# A nanobody against ferrous iron transport protein A

A phenylalanine in a surface loop is the landmark of this site on ferrous iron transport protein A, from the TACK group of archaea. The binder is a nanobody, whose variable loops are CDR1, CDR2 and CDR3. Structures and binding effects here are all a model's predictions, presumably sensible but never measured.

Target sequence (possibly one domain of the protein): MNNSDENKKRVSLTELRAGESGTVVAIIPSHGRGRGCGHARRIMEMGITPGTRITVIGSAPFHGPIEVLVRGSRIVVGRGIAERIIVEVYRSNGKDD

Starting nanobody: QVQLVESGGGLVQAGGSLRLSCAASGFTIRNSWLYWYRQAPGKEREWVAAINDDGSRTRYADSVKGRFTISRDNAKNTVYLQMNSLKPEDTAVYYCNVIHPTPTGLYDKYWGQGTQVTVSA

Numbering runs sequentially along each chain, not by an antibody scheme. At the start, the nanobody's CDR2 surrounds that phenylalanine, target Phe62, while CDR1 covers the neighbouring residues and CDR3 lies along the strand carrying target Val76. All mutations are in the nanobody. Each mutant is made from, and compared with, the best design so far, called the template.

## Around the target's Pro61 and Pro65

Q: What do Ile99Phe and Gly105Pro, both in CDR3, do together?

A: The modelled interaction gets stronger. Ile99 touches only target Pro65, whereas the broader Phe99 also reaches Ala60 and Val76. Gly105 skims target Gly78 and Ile81, while Pro105 rests against Arg42, Met46 and Ile81. Although binder Lys109 loses contact with target Val76, the added nonpolar surface probably outweighs this. Neither mutation can be credited alone, and both enter the template.

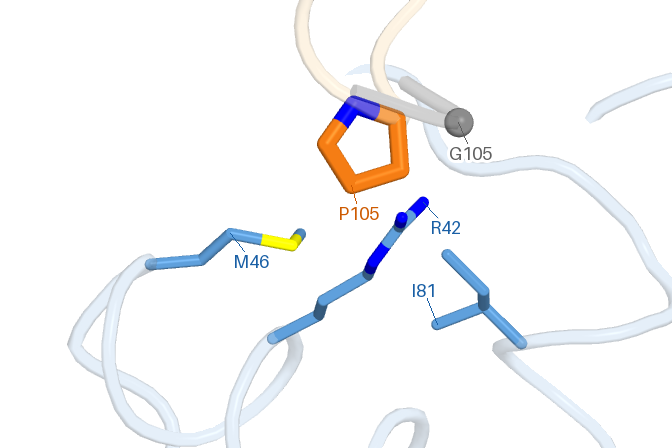
Gly105Pro beside target Arg42, Met46 and Ile81, with the old side chain gray, the new one orange and target residues blue. In every panel, a dashed line is a polar contact in that particular model; the text counts only contacts that most of the models share.

Q: How does Tyr35His in CDR1 fare?

A: It weakens the modelled interaction. Tyr35 lies against target Ala60 and Pro61 and hydrogen-bonds to the Pro61 backbone. The shorter histidine only grazes them and loses the bond, and binder Phe99 leaves target Ala60. Gains elsewhere, including a backbone hydrogen bond from binder Pro105 to target Gly78, apparently do not compensate.

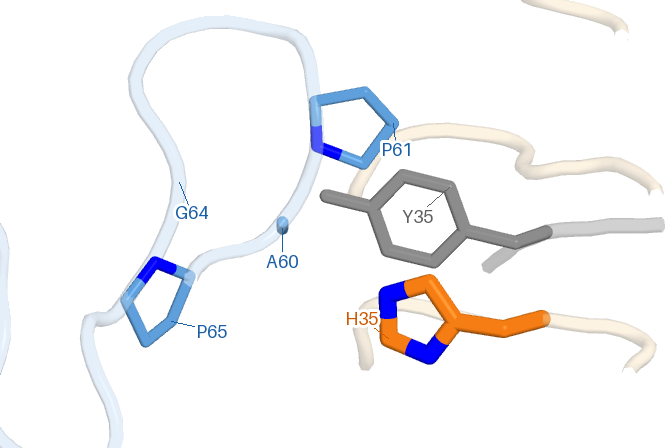
Tyr35His with target Ala60, Pro61, Gly64 and Pro65.

Q: What follows from Phe99Ile with Lys109Gly in CDR3?

A: The modelled interaction becomes much weaker, and the nanobody cannot be placed reliably. The mutant gives up both the ring covering target Ala60, Pro65 and Val76 and the lysine's salt bridge to target Glu67. Ile99 is tolerated in the starting design, which casts suspicion on the lost lysine without isolating it.

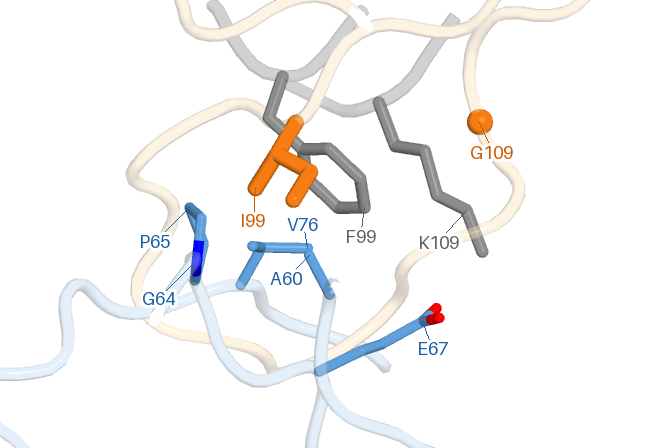
Phe99Ile and Lys109Gly, overlaid on the template's pose, near target Pro65, Glu67 and Val76.

## The Phe62 loop and the tip of CDR3

Q: What is the effect of Asp54Ser and Arg57Gly in CDR2?

A: A stronger modelled interaction results. Neither Asp54 nor Ser54 touches the target consistently. Arg57 has no stable contact in this template either, and Gly57 only brushes target Phe62, so the contacts do not explain the gain. Both mutations are carried forward.

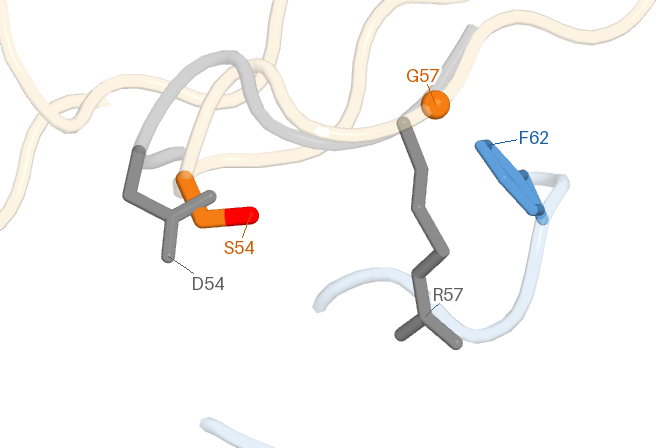
Arg57Gly and Asp54Ser, shown with target Phe62.

Q: And Thr102Ser in CDR3?

A: This strengthens the modelled interaction. Thr102 has no lasting contact, and Ser102 only just reaches target Arg42. The larger change is next door: binder Pro103 and Thr104 now form backbone hydrogen bonds to Arg42, and Pro103 also leans against it. Removing threonine's methyl branch may let the loop settle around the arginine. Ser102 joins the template.

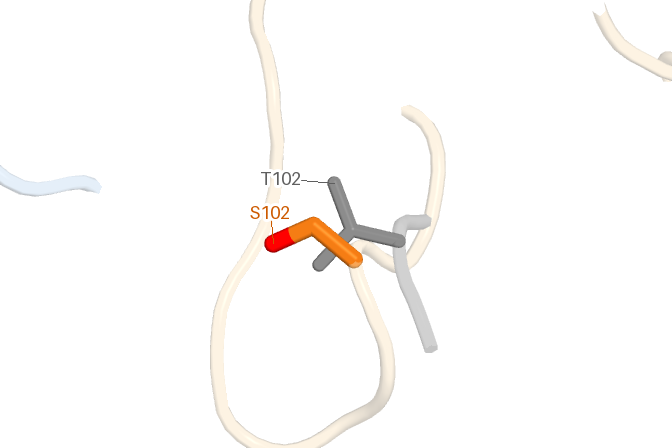
Thr102Ser, with no target residue near enough to draw.

Q: How does the design respond to Trp33Met in CDR1 and Asn52Leu in CDR2?

A: Its modelled interaction weakens sharply, leaving no dependable binding arrangement. In the template, Trp33 spans target His63, Gly64 and Pro65, and Asn52 sits against target Phe62. A flexible methionine probably cannot replace a broad, flat ring over this loop, though the leucine may also contribute.

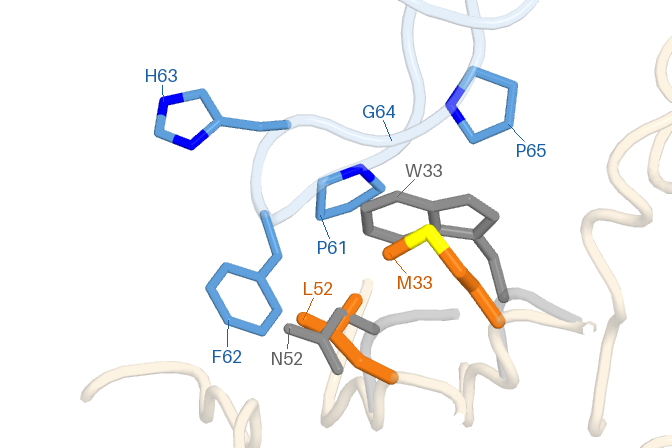
Trp33Met and Asn52Leu, overlaid on the template's pose, beside target Pro61 through Pro65.

Q: What happens with Tyr35Phe in CDR1 plus Ser102Asp in CDR3?

A: The modelled interaction is far weaker, and the complex is too uncertain to interpret. Phenylalanine lacks the hydroxyl that lets Tyr35 bond to the backbone of target Pro61. Aspartate might seem a good partner for target Arg42, but could disturb the loop that already holds it. The two effects cannot be separated.

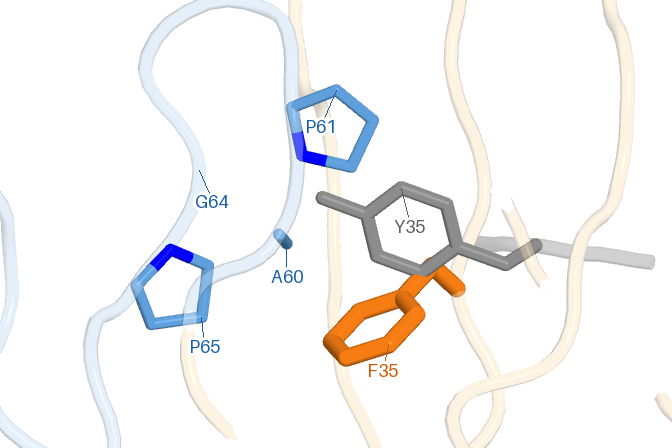
Tyr35Phe with target Ala60, Pro61, Gly64 and Pro65.

Q: What comes of Thr104Asn and Tyr107Val in CDR3?

A: The pair greatly weakens the modelled interaction, and no trustworthy placement emerges. Thr104 bonds to target Arg42 through its backbone, which asparagine could in principle also do. Tyr107 covers target Pro65 and Val76 through Gly78, and pairs with the Val76 backbone. Shrinking this ring is the likelier cause, though this mutant alone cannot show it.

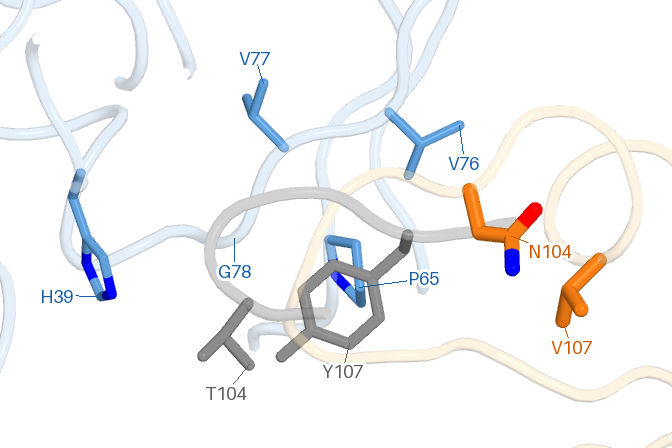
Tyr107Val and Thr104Asn, overlaid on the template's pose, with target His39, Pro65, Val76, Val77 and Gly78.

Q: How do Ala50Val in CDR2 and Leu106Tyr in CDR3 affect the design?

A: The modelled interaction gets much weaker, and the nanobody shifts. Ala50 sits against target Phe62, but Val50 ends up grazing Pro65 and Val76. Leu106 meets target Met46, whereas Tyr106 finds no regular partner. Binder Asn52 leaves target Phe62, and binder Pro103 and Thr104 lose their bonds to target Arg42. Either larger side chain may be crowding the fit.

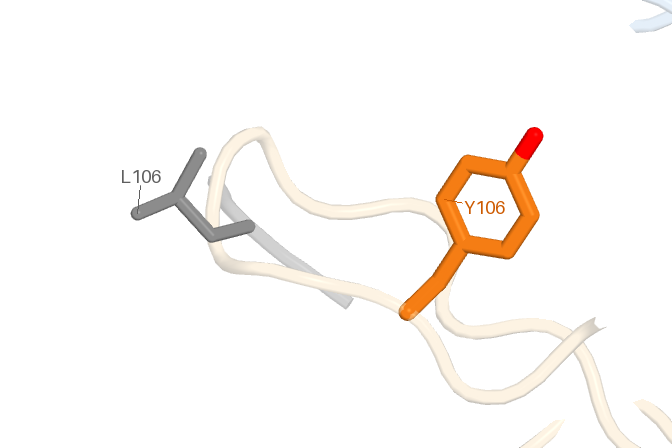
Leu106Tyr, with the template overlaid on the mutant's pose and no target residue near enough to draw.

Q: What does Thr58Val in CDR2 do?

A: The modelled interaction stays about the same. The two side chains are similar in shape and both only skim target Phe62, so the hydroxyl seems to matter little. The template keeps Thr58.

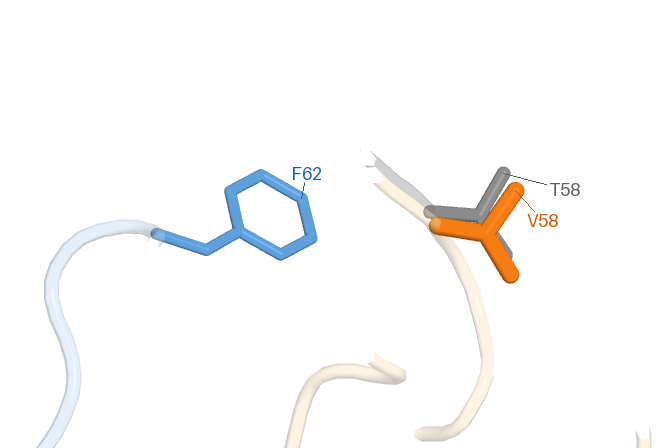
Thr58Val next to target Phe62.

## The Val76 strand and the Arg42 helix

Q: What is the result of Tyr107Val alone?

A: It is enough to make the modelled interaction far weaker. Valine keeps the backbone bond to target Val76 and still touches Pro65, Val76 and Val77, but misses Gly78. Binder Trp33 loses target His63 and Gly64, and binder Pro103 loses its bond to target Arg42. New contacts from binder Pro105 and Leu106 to target Arg42 and Ile75, respectively, do not make up for this. The tyrosine ring appears to brace the wider interface.

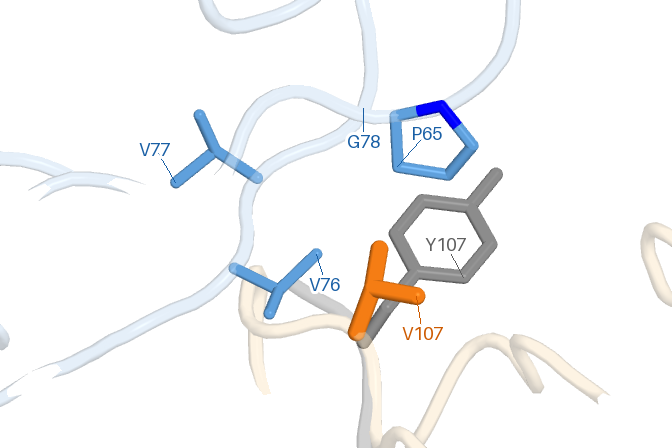
Tyr107Val against target Pro65, Val76, Val77 and Gly78.

Q: How does Ala50Leu in CDR2 fare alongside Ser102Tyr in CDR3?

A: The modelled interaction weakens markedly, with no credible docking position. Leucine adds bulk where alanine already meets target Phe62, and tyrosine adds bulk to the loop beside target Arg42. Crowding would fit the other mutants at both positions, but neither mutation is tested alone.

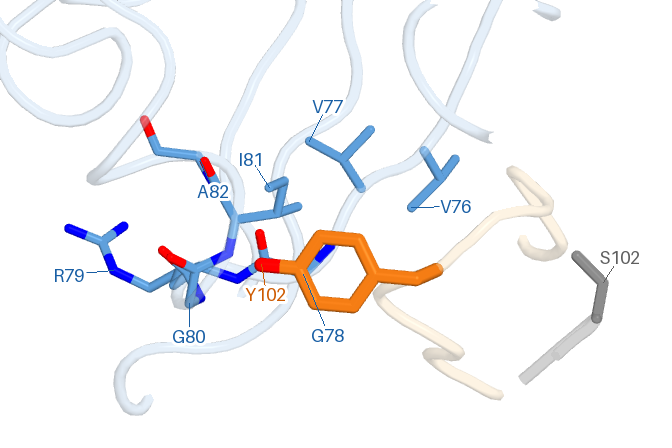
Ser102Tyr, overlaid on the template's pose, near target Val76 through Ala82.

Q: What about Gly57Thr in CDR2 with Pro105Ser in CDR3?

A: Together they give a much weaker modelled interaction. Thr57 loses glycine's faint contact with target Phe62. In this template, Pro105 nestles among target His39, Ile43 and Ile81 and makes a backbone hydrogen bond with Gly78. Ser105 instead touches and hydrogen-bonds to target Arg42, while binder Pro103 and Thr104 let go of it. The new bond seems a poor trade, though Thr57 may share responsibility.

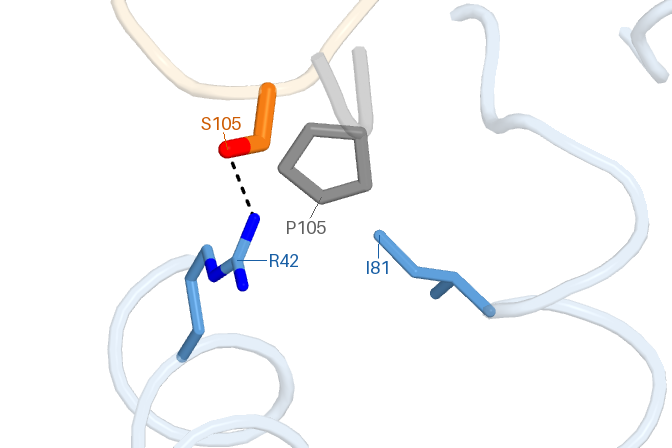
Pro105Ser with target Arg42 and Ile81, the template overlaid on the mutant's pose.

Q: How does Pro103Glu in CDR3 turn out?

A: The modelled interaction gets far weaker, and the nanobody's position becomes uncertain. Pro103 rests against target Arg42 and bonds to it through the backbone. Glutamate offers a complementary charge, but proline's ring and restricted backbone probably matter more in presenting the loop to the arginine.

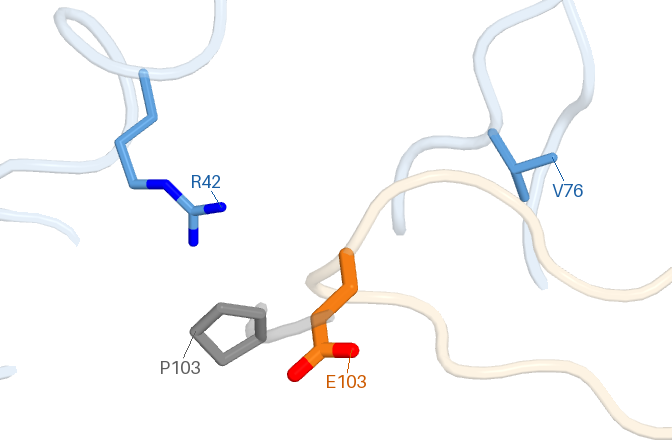
Pro103Glu, overlaid on the template's pose, with target Arg42 and Val76.

Q: What do Trp33Leu in CDR1 and Pro105Trp in CDR3 produce?

A: They weaken the modelled interaction substantially. Leu33 keeps target Pro65 but loses His63 and Gly64. Trp105 touches target Arg42 and Ile81, giving up His39, Ile43 and the bond to Gly78. Binder Leu106 gains target Val77, but binder Pro103 and Thr104 release target Arg42. Plausibly one side chain is too small and the other too large, though their shares are unknown.

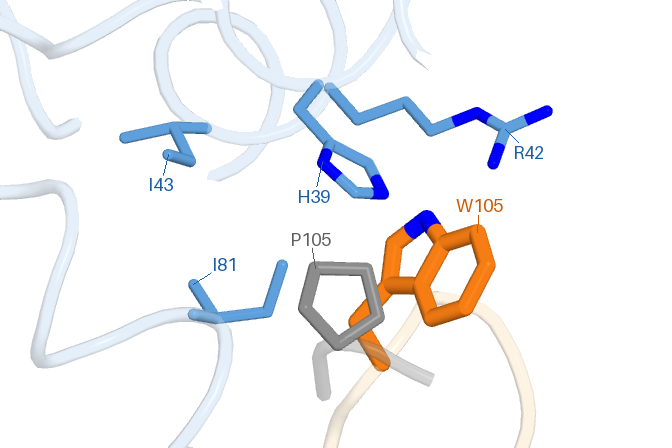
Pro105Trp among target His39, Arg42, Ile43 and Ile81.

## The flanks of the site

Q: What changes with Asn52Tyr in CDR2 and Lys109Arg in CDR3?

A: The modelled interaction becomes weaker. Arginine preserves the salt bridge to target Glu67, whereas Tyr52 loses asparagine's contact with target Phe62. That points toward position 52, without clearing the arginine.

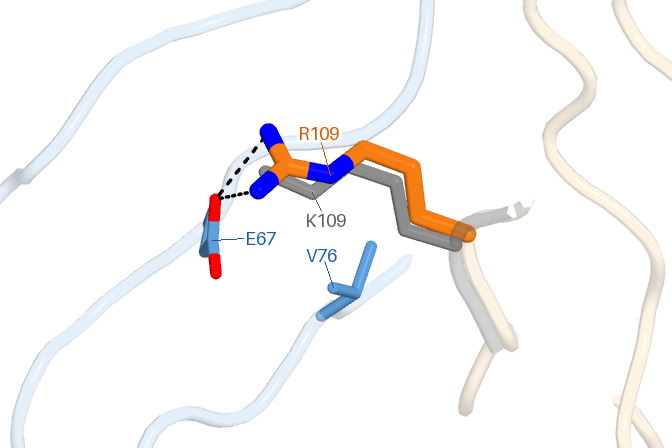
Lys109Arg with target Glu67 and Val76.

Q: Where does Tyr35Met in CDR1 lead?

A: It leads to a far weaker modelled interaction. Methionine still lies against target Ala60 and Pro61 but makes no hydrogen bond there. Binder Trp33 also loses target His63, and binder Ala50 loses target Phe62. Every replacement tried for Tyr35 removes its hydroxyl, suggesting that this group helps anchor the target loop.

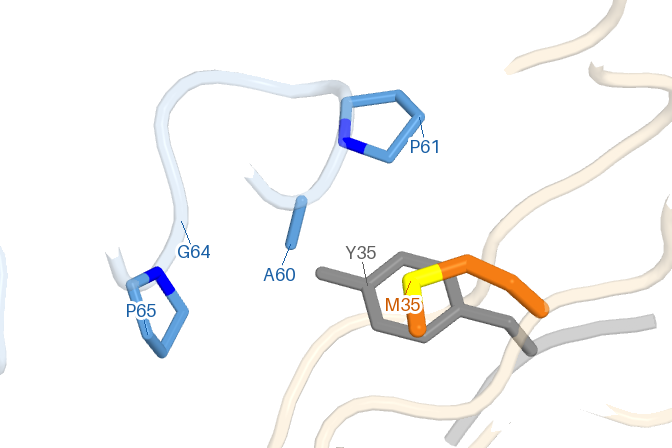
Tyr35Met with target Ala60, Pro61, Gly64 and Pro65.

Q: What does Pro105Thr in CDR3 do?

A: The modelled interaction gets weaker. Threonine retains target His39 and Ile81 but loses Ile43 and the backbone bond to Gly78. As in the serine and tryptophan mutants, binder Pro103 and Thr104 part from target Arg42. Proline therefore seems to shape the loop as well as fit the helical surface.

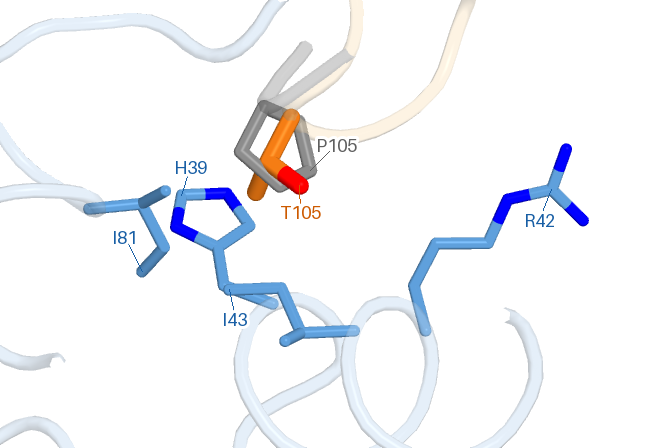
Pro105Thr among target His39, Arg42, Ile43 and Ile81.

## The whole interface

The best design is the template completed by Thr102Ser, which also carries Asp54Ser, Arg57Gly, Ile99Phe and Gly105Pro. Its modelled interaction is much stronger than the starting nanobody's, and its interface is predicted with confidence.

Final nanobody: QVQLVESGGGLVQAGGSLRLSCAASGFTIRNSWLYWYRQAPGKEREWVAAINDSGSGTRYADSVKGRFTISRDNAKNTVYLQMNSLKPEDTAVYYCNVFHPSPTPLYDKYWGQGTQVTVSA

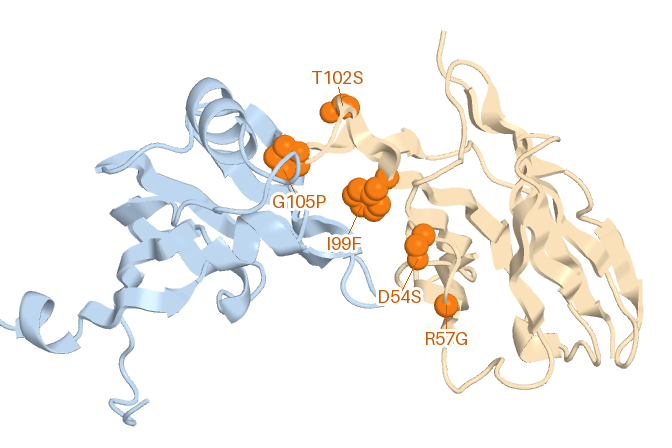
The final complex, with the target pale blue, the nanobody pale orange and side chains that differ from the start as orange spheres.

Over the target's loop and adjoining strands, the predictions favor aromatic side chains: binder Trp33 across target His63 to Pro65, binder Tyr35 bonded to the target Pro61 backbone, and binder Tyr107 along target Val76 to Gly78. Binder Phe99 bridges target Ala60, Pro65 and Val76, and framework Tyr37 and Trp47 border target Pro61. Target Phe62 appears to suit compact binder residues at 50 and 52, with binder Arg59 alongside, while target Glu67 pairs with a positive side chain at binder position 109.

On the helical side, the predictions favor a well-shaped CDR3: a small Ser102, prolines at 103 and 105, and Leu106 against target Met46. This loop holds target Arg42 through backbone hydrogen bonds and sets Pro105 against target His39, Ile43 and Ile81.

The predictions argue against shrinking the aromatics, losing the Tyr35 hydroxyl, replacing either proline, or adding an acid to CDR3 merely because the target's arginine is near. With less certainty, since these mutations come only in pairs, they also discourage bulk at binder positions 50, 52, 102 and 106 and removal of the charge at 109.